The binder covers two neighbouring surfaces of the ribosome hibernation promoting factor from Verrucomicrobiota: the edge of a β-sheet, formed by the N-terminal strand, and a helix bearing both acidic and hydrophobic side chains.

Target sequence: MKFILTTHNVTLTDAIEQHVLMRIEKLENIDRWLIDARVCLEKDHTGKSPEKSFKCSIRLGIRGRDLYAEDREADLYAAVDVAVKKIEQQLRQKHSRAKAKKKTVAARLKERVRTERG

Starting antibody Fv: VH: EVQLVESGGGLVQPGGSLRLSCAASGFTGDIFVTNWVRQAPGKGLEWVGEIEYRSGSYTTHYAESVKGRFTISRDDSKNSLYLQMNSLKTEDTAVYYCARTLNPLFTLRGDDTNEAPWGQGTTVTVSS VL: DIVMTQTPLSLSVTPGQPASISCKSSQSLVDSYLITYLNWVLQKPGQSPQRLIYEVSKRDSGVPDRFSGSGSGTDFTLKISRVEAEDVGVYYCMQSLSPLTFGQGTKLEIK

Predicted structure:
């Protein structure tokens, strides 16, 4: 999976890089077909609330439509963790819907065979 | 400031062994490929091998001319990279550099730089 | 292996005059995200190599703006608008899309 990290008003450290990398890599354990992850880390000086001064946004490239999440916190690490959790929830929901559709199609096929045999 | 410092060069007989070190002072992030590159006297630059972070672990790759004889390893507790050179040949005589390049799996944007400081090099002479 | 071919292999330039170095790769250096992994490296006499330019045209910190890179795909050019005495050395193009390979080098001298 390709990883793209963008920063605005955030000094990137080894600690920040490792924190982001480890969490994004864990998403590959959920879905093997990930194409890329685009992460943006921002510090916003213009917000009305200092407790929301750090933003993390994540665009996860998958087969089909990209998934997107963002979060704002007073702490950059917290913004990353929550944004990743939001993207993880979307990814798991997508997997649950795909599994449910496959099960429903299989159930409809079995029902049709029974009724047609009469 | 990030600096790479090579050491461990010297004079060795053919068939001998030598271990080079590359010490990093500062940023050691996993998004870089760390390379060994050598330069024989009066010649150009030649890639020797690399170590990269990939899928939760470090992997190594080598030039065919050194494969099976050279081994790259990493010691994170010392911020150091090693090149173990065995079965040395006269053709291995060179200045050895360590250099970092951004891994193509990663892209950085913003204020971070793609700086790839080369070390000063360490000289290996293989002769009788 | 990606073969890198430089021309010329030697340049002798009057101070203040422009210089141009060509580099051709045996295959495209562009990835699916449209990033081109072409670098220019200078080795001054008695010094270790130093990167001047990455991603075709981006200057490293501290590199004077008289250095400019251009090109696409497989054909690349390094230009020095006004050569100064401190610019002497050997210039290499280097690709970093795969295990590093280098051009033969271009030796720049002052006339």

All structures and binding effects here are computed, so they are plausible estimates rather than measurements. HC and LC mark the antibody's heavy and light chains, each numbered sequentially; other residues belong to the target. Each step starts from, and is compared with, the best design so far.

## Step 1: HC 112

What does HC aspartate 112 to alanine do?

Prediction: Predicted affinity decreases sharply. The aspartate, in CDR-H3, rests against Leu12. Shortening it may remove support for the loop, but the variant cannot be placed reliably, so its contacts are unknown.

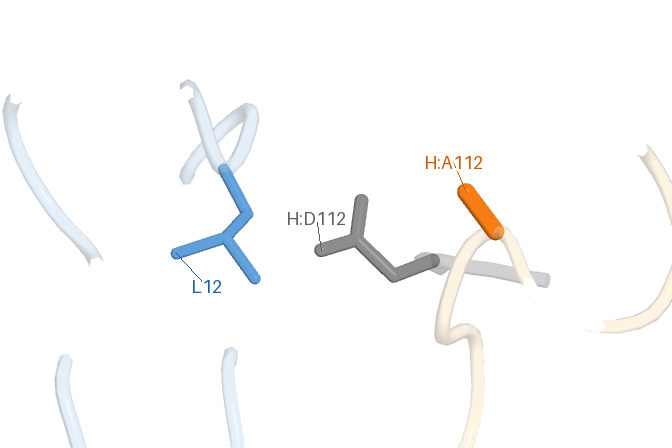
HC aspartate 112 to alanine near Leu12, overlaid on the earlier pose, with the old side chain gray, the new orange and the target blue. Throughout, dashed lines are the polar contacts of just the one model drawn; the text goes by what most predictions agree on, which may be fewer bonds.

## Step 2: HC 110

How does HC glycine 110 to tyrosine fare?

Prediction: The variant is predicted to bind much more weakly. The glycine only grazes Thr7, and the tyrosine's position is uncertain. The loop may need glycine's small size or flexibility here.

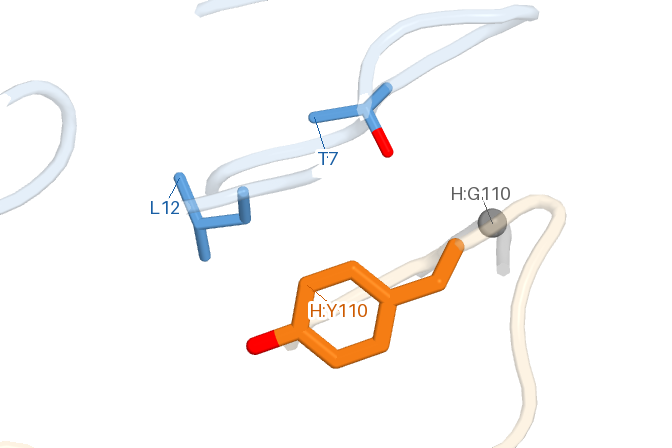
HC glycine 110 to tyrosine beside Thr7 and Leu12.

## Step 3: HC 109

What follows from HC arginine 109 to glutamate?

Prediction: There is a large decrease in predicted affinity. The arginine pairs its backbone with Leu5 and Thr7 and lies against Thr6. It has no salt bridge to lose, and no dependable new structure emerges, so contacts do not explain the result.

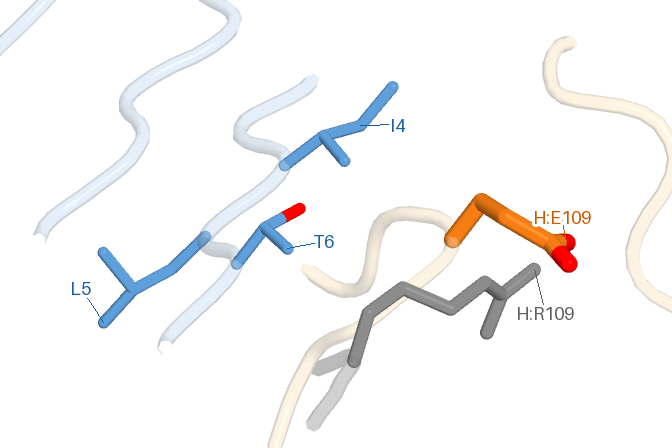
HC arginine 109 to glutamate near Ile4, Leu5 and Thr6, on the earlier pose.

## Step 4: Three loops

What about HC glycine 29 to serine, HC leucine 105 to glycine, HC arginine 109 to isoleucine and LC tyrosine 33 to valine?

Prediction: Predicted affinity decreases greatly, and the binding geometry is uncertain. LC Tyr33 touches Lys2 and Ile4 and hydrogen-bonds to Ile35 and Asp36, which valine is unlikely to match. Glycine at HC 105 may also loosen backbone pairing with Phe3.

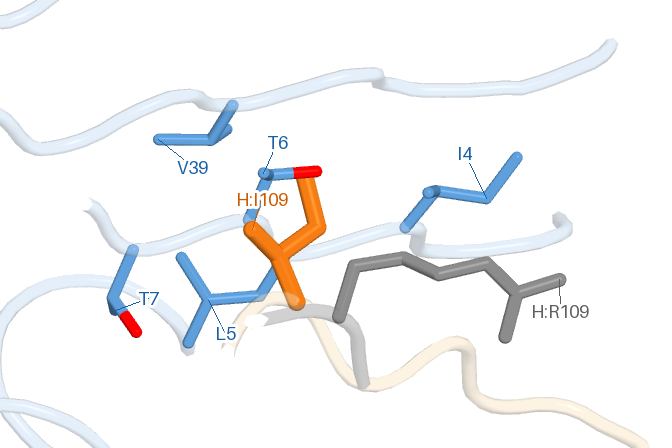
HC arginine 109 to isoleucine along Ile4 to Thr7, on the earlier pose.

## Step 5: Both chains

What comes of HC glycine 29 to alanine, HC glycine 110 to isoleucine, HC aspartate 112 to isoleucine and LC tyrosine 37 to histidine?

Prediction: This design is predicted to bind far more weakly, with no trustworthy placement. Branched isoleucines may crowd CDR-H3 near Thr7 and Leu12, and histidine may miss the tyrosine's hydrogen bond to Lys2.

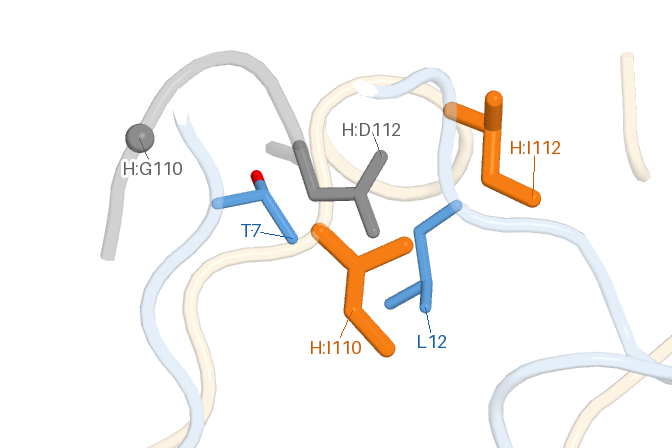
HC glycine 110 and HC aspartate 112 to isoleucine near Thr7 and Leu12, on the earlier pose.

## Step 6: HC 29, 105 and 106

How do HC glycine 29 to serine, HC leucine 105 to tyrosine and HC phenylalanine 106 to arginine combine?

Prediction: Predicted affinity decreases steeply. The phenylalanine sits against Phe3 and Leu21, a hydrophobic patch that probably suits a charge poorly. The new contacts are unresolved, and no single edit can be blamed.

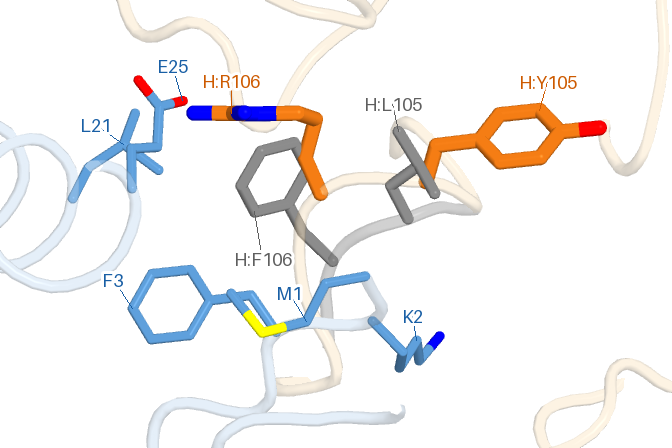
HC phenylalanine 106 to arginine and HC leucine 105 to tyrosine near Phe3, Leu21 and Glu25, on the earlier pose.

## Step 7: HC 27, HC 56 and LC 33

What happens with HC phenylalanine 27 to methionine, HC glycine 56 to aspartate and LC tyrosine 33 to lysine?

Prediction: Much weaker binding is predicted, without a reliable structure. Judging from the old contacts, the aspartate could repel Glu25 and the lysine Lys2, while methionine removes a ring lying against Asp14 and Glu17.

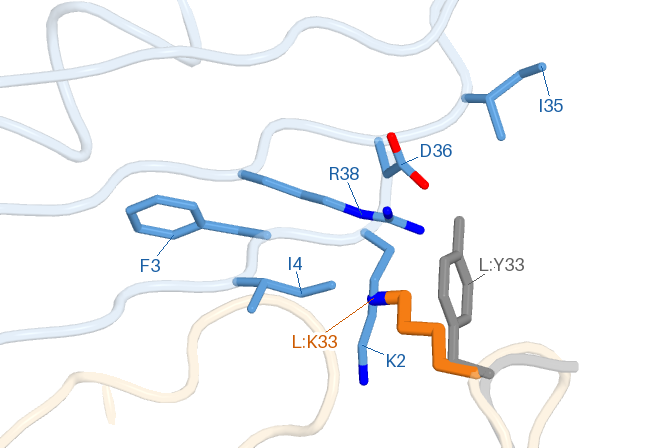
LC tyrosine 33 to lysine near Lys2, Ile4 and Asp36, on the earlier pose.

## Step 8: HC 107

What does HC threonine 107 to valine do?

Prediction: Predicted affinity increases greatly, and this variant replaces the start as the best design so far. Valine keeps the backbone pairing with Phe3 and Leu5 and the contact with Ile4, but gives up a hydrogen bond to Lys2. A methyl in place of the hydroxyl probably suits nonpolar Ile4 while preserving the branched shape that strands favor.

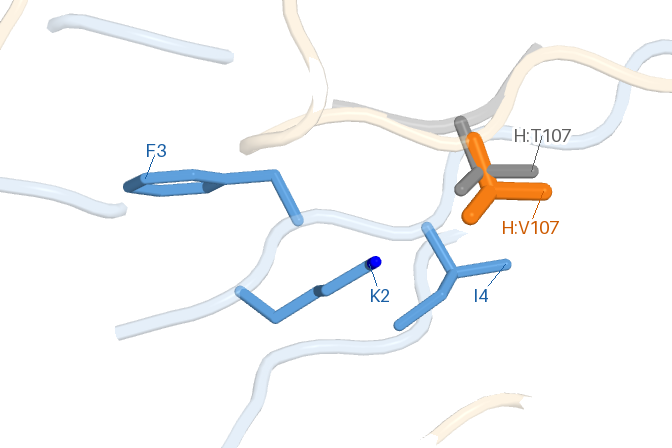
HC threonine 107 to valine beside Lys2, Phe3 and Ile4.

## Step 9: CDR-H1 and HC 106

What about HC phenylalanine 27 to lysine, HC glycine 29 to tyrosine, HC aspartate 30 to proline and HC phenylalanine 106 to methionine?

Prediction: The variant is predicted to bind far more weakly, and its placement is unclear. Beforehand, the backbones of HC Gly29 and HC Asp30 hydrogen-bond to Asp14 and Glu17, respectively. Bulky tyrosine and proline, which lacks an amide hydrogen, could disrupt that arrangement.

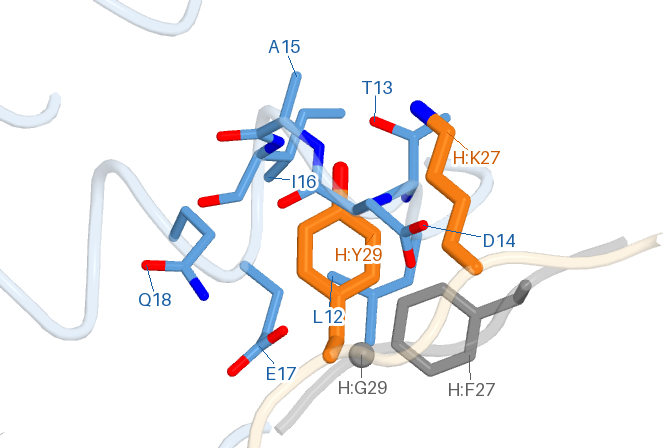
HC phenylalanine 27 to lysine and HC glycine 29 to tyrosine along Leu12 to Gln18, on the earlier pose.

## Step 10: HC 30, 53 and 105

How do HC aspartate 30 to serine, HC tyrosine 53 to tryptophan and HC leucine 105 to arginine fare?

Prediction: The design is predicted to bind much more tightly, and all three edits carry forward. Serine removes a negative charge beside Glu17 and adds hydrogen bonds to Asp14 and Gln18. Tryptophan keeps Leu21 and trades Glu25 for Gln18 and Met22. Arginine retains backbone pairing with Phe3 and forms a salt bridge with Glu25. A better charge match to the acidic helix may contribute, though no edit is isolated.

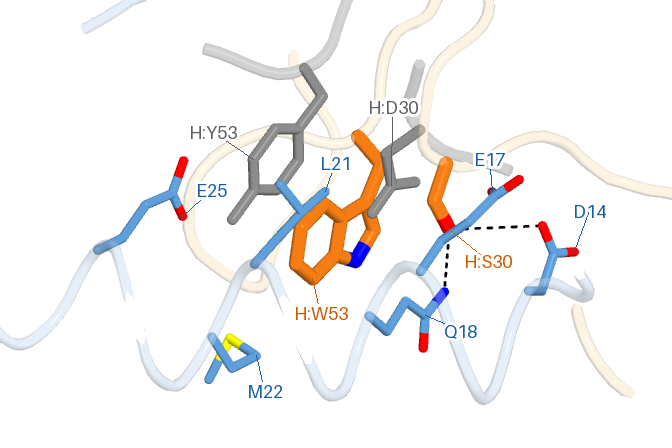
HC aspartate 30 to serine and HC tyrosine 53 to tryptophan near Glu17, Gln18, Leu21 and Met22.

## Step 11: The HC loops

What comes of HC phenylalanine 27 to tyrosine, HC serine 30 to aspartate, HC tryptophan 53 to tyrosine and HC aspartate 112 to alanine?

Prediction: Predicted affinity increases, making this the best design so far. Where phenylalanine only brushes Asp14, HC Tyr27 lies across Leu12, Thr13 and Asp14 and hydrogen-bonds to Glu17. HC Ala112 replaces an aspartate that now lacks a stable contact, touching Thr7 and bonding to it through the backbone. These gains may outweigh the restored negative charge near Glu17 and the lost Glu25 salt bridge. The same alanine edit is harmful in step 1, so context appears to matter.

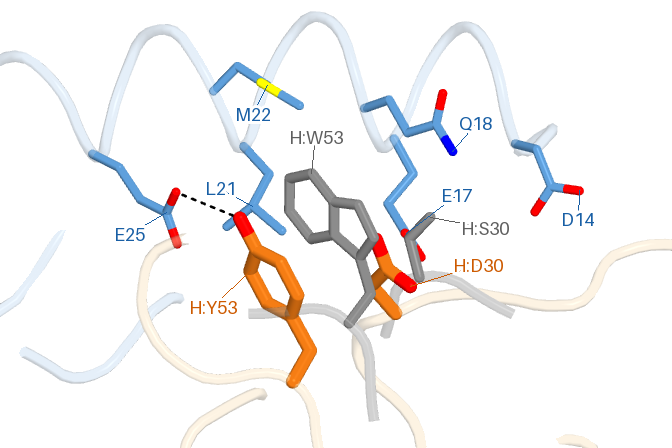
HC serine 30 to aspartate and HC tryptophan 53 to tyrosine near Glu17, Leu21 and Glu25.

## Step 12: Three rings and HC 31

What follows from HC tyrosine 27 to arginine, HC isoleucine 31 to threonine, HC phenylalanine 106 to leucine and LC tyrosine 33 to asparagine?

Prediction: Predicted affinity decreases sharply. Arginine gains salt bridges with Asp14 and Glu17, but leucine loses Leu21 and asparagine loses Asp36. HC Tyr53 also leaves Leu21, and LC Tyr37 stops bonding to Lys2. The new charge pairs apparently cannot offset these losses.

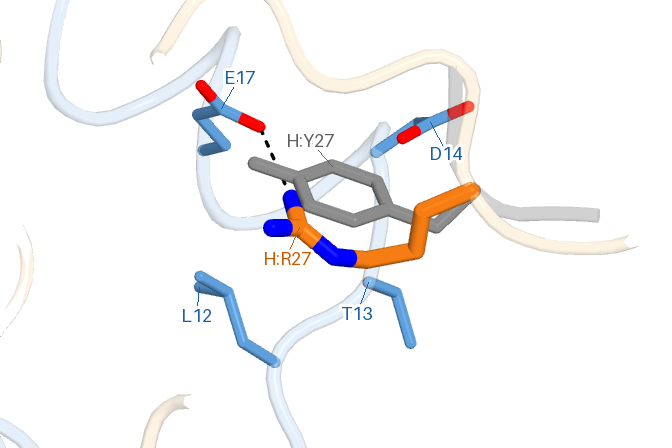
HC tyrosine 27 to arginine beside Leu12, Thr13, Asp14 and Glu17.

## Step 13: HC 27, 31 and 109

How do HC tyrosine 27 to phenylalanine, HC isoleucine 31 to arginine and HC arginine 109 to glutamate combine?

Prediction: The result is predicted to bind more weakly. HC Arg31 forms a salt bridge with Glu17, and HC Glu109 forms one with Arg38 while keeping its strand pairing. Phenylalanine, however, touches only Asp14, suggesting that tyrosine's hydroxyl helps seat the ring.

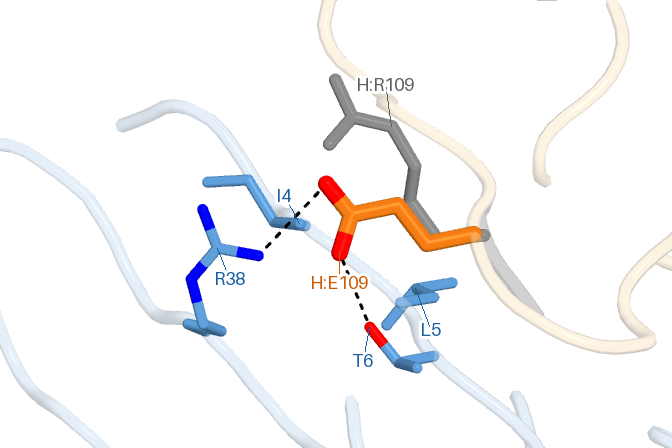
HC arginine 109 to glutamate beside Ile4, Leu5, Thr6 and Arg38.

## Step 14: HC 28

What does HC threonine 28 to lysine do?

Prediction: Predicted affinity is essentially unchanged, and threonine stays. Lysine loses the side-chain hydrogen bond to Asp14 but keeps the backbone one, which may matter more.

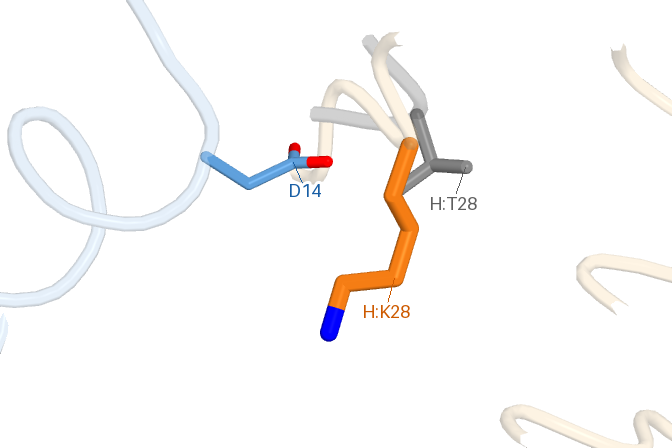
HC threonine 28 to lysine beside Asp14.

## Step 15: CDR-H1 and CDR-H3

What about HC glycine 29 to isoleucine, HC aspartate 30 to leucine, HC arginine 109 to asparagine and HC aspartate 111 to alanine?

Prediction: A large decrease in predicted affinity follows. Asparagine preserves the strand contacts and leucine reaches Gln18 and Leu21, but HC 29 and HC 30 lose their backbone bonds to the helix. Alanine gives up His8 and Asn9, and HC Tyr27 loses its Glu17 bond, so both loops may sit less securely.

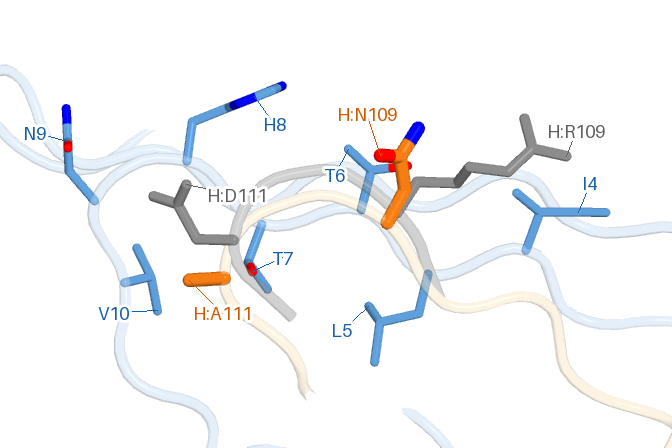
HC arginine 109 to asparagine and HC aspartate 111 to alanine along Ile4 to Val10.

## Step 16: HC 27, 31 and 53

What happens with HC tyrosine 27 to leucine, HC isoleucine 31 to arginine and HC tyrosine 53 to tryptophan?

Prediction: This variant is predicted to bind more weakly. HC Arg31 and HC Arg105 gain salt bridges with Glu17 and Glu25, respectively, yet leucine loses Leu12 and Glu17, and tryptophan leaves Leu21 and merely skims Glu25. Tryptophan packs well in step 10, so its fit probably depends on its neighbours.

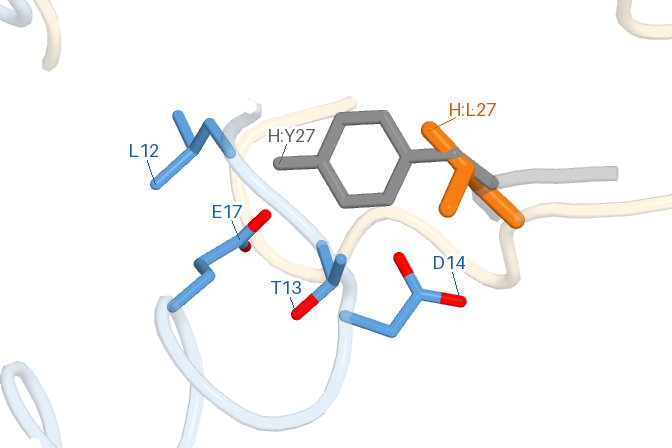
HC tyrosine 27 to leucine beside Leu12, Thr13, Asp14 and Glu17.

## The overall best

The step 11 design ranks highest and is predicted to bind much more tightly than the start. It differs by HC Tyr27, HC Arg105, HC Val107 and HC Ala112.

Final sequence: VH: EVQLVESGGGLVQPGGSLRLSCAASGYTGDIFVTNWVRQAPGKGLEWVGEIEYRSGSYTTHYAESVKGRFTISRDDSKNSLYLQMNSLKTEDTAVYYCARTLNPRFVLRGDATNEAPWGQGTTVTVSS VL: DIVMTQTPLSLSVTPGQPASISCKSSQSLVDSYLITYLNWVLQKPGQSPQRLIYEVSKRDSGVPDRFSGSGSGTDFTLKISRVEAEDVGVYYCMQSLSPLTFGQGTKLEIK

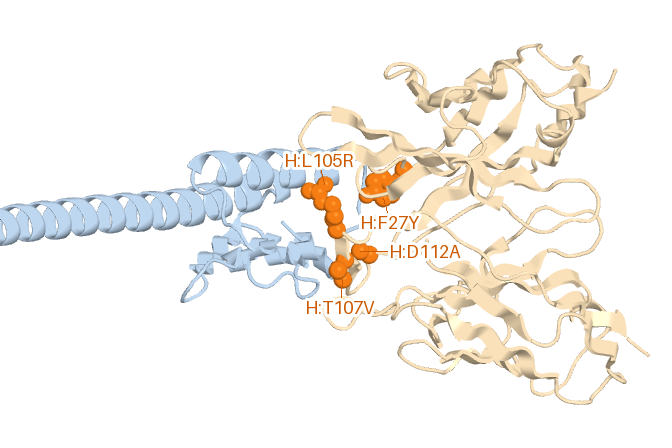
The whole final complex, target pale blue and binder pale orange, with side chains that differ from the start as orange spheres.

## What does this target want from a binder?

Along the strand, the predictions favor backbone pairing from HC 105, 107, 109 and 111 to Phe3, Leu5 and Thr7. The clearest side-chain preferences, from single edits, are nonpolar valine at HC 107, arginine over glutamate at HC 109 and glycine over tyrosine at HC 110.

Combined edits suggest aromatic side chains elsewhere: HC Tyr27 bonding to Glu17, HC Phe106 spanning Phe3 and Leu21, HC Tyr53 against Leu21 and Glu25, and LC Tyr33 and LC Tyr37 around Lys2, which also pairs with LC Asp31. They also favor keeping HC Gly29 and HC Asp111.

The predictions argue against adding bulk at HC 29 or 110, placing a charge at HC 106, or trading aromatic packing for extra salt bridges.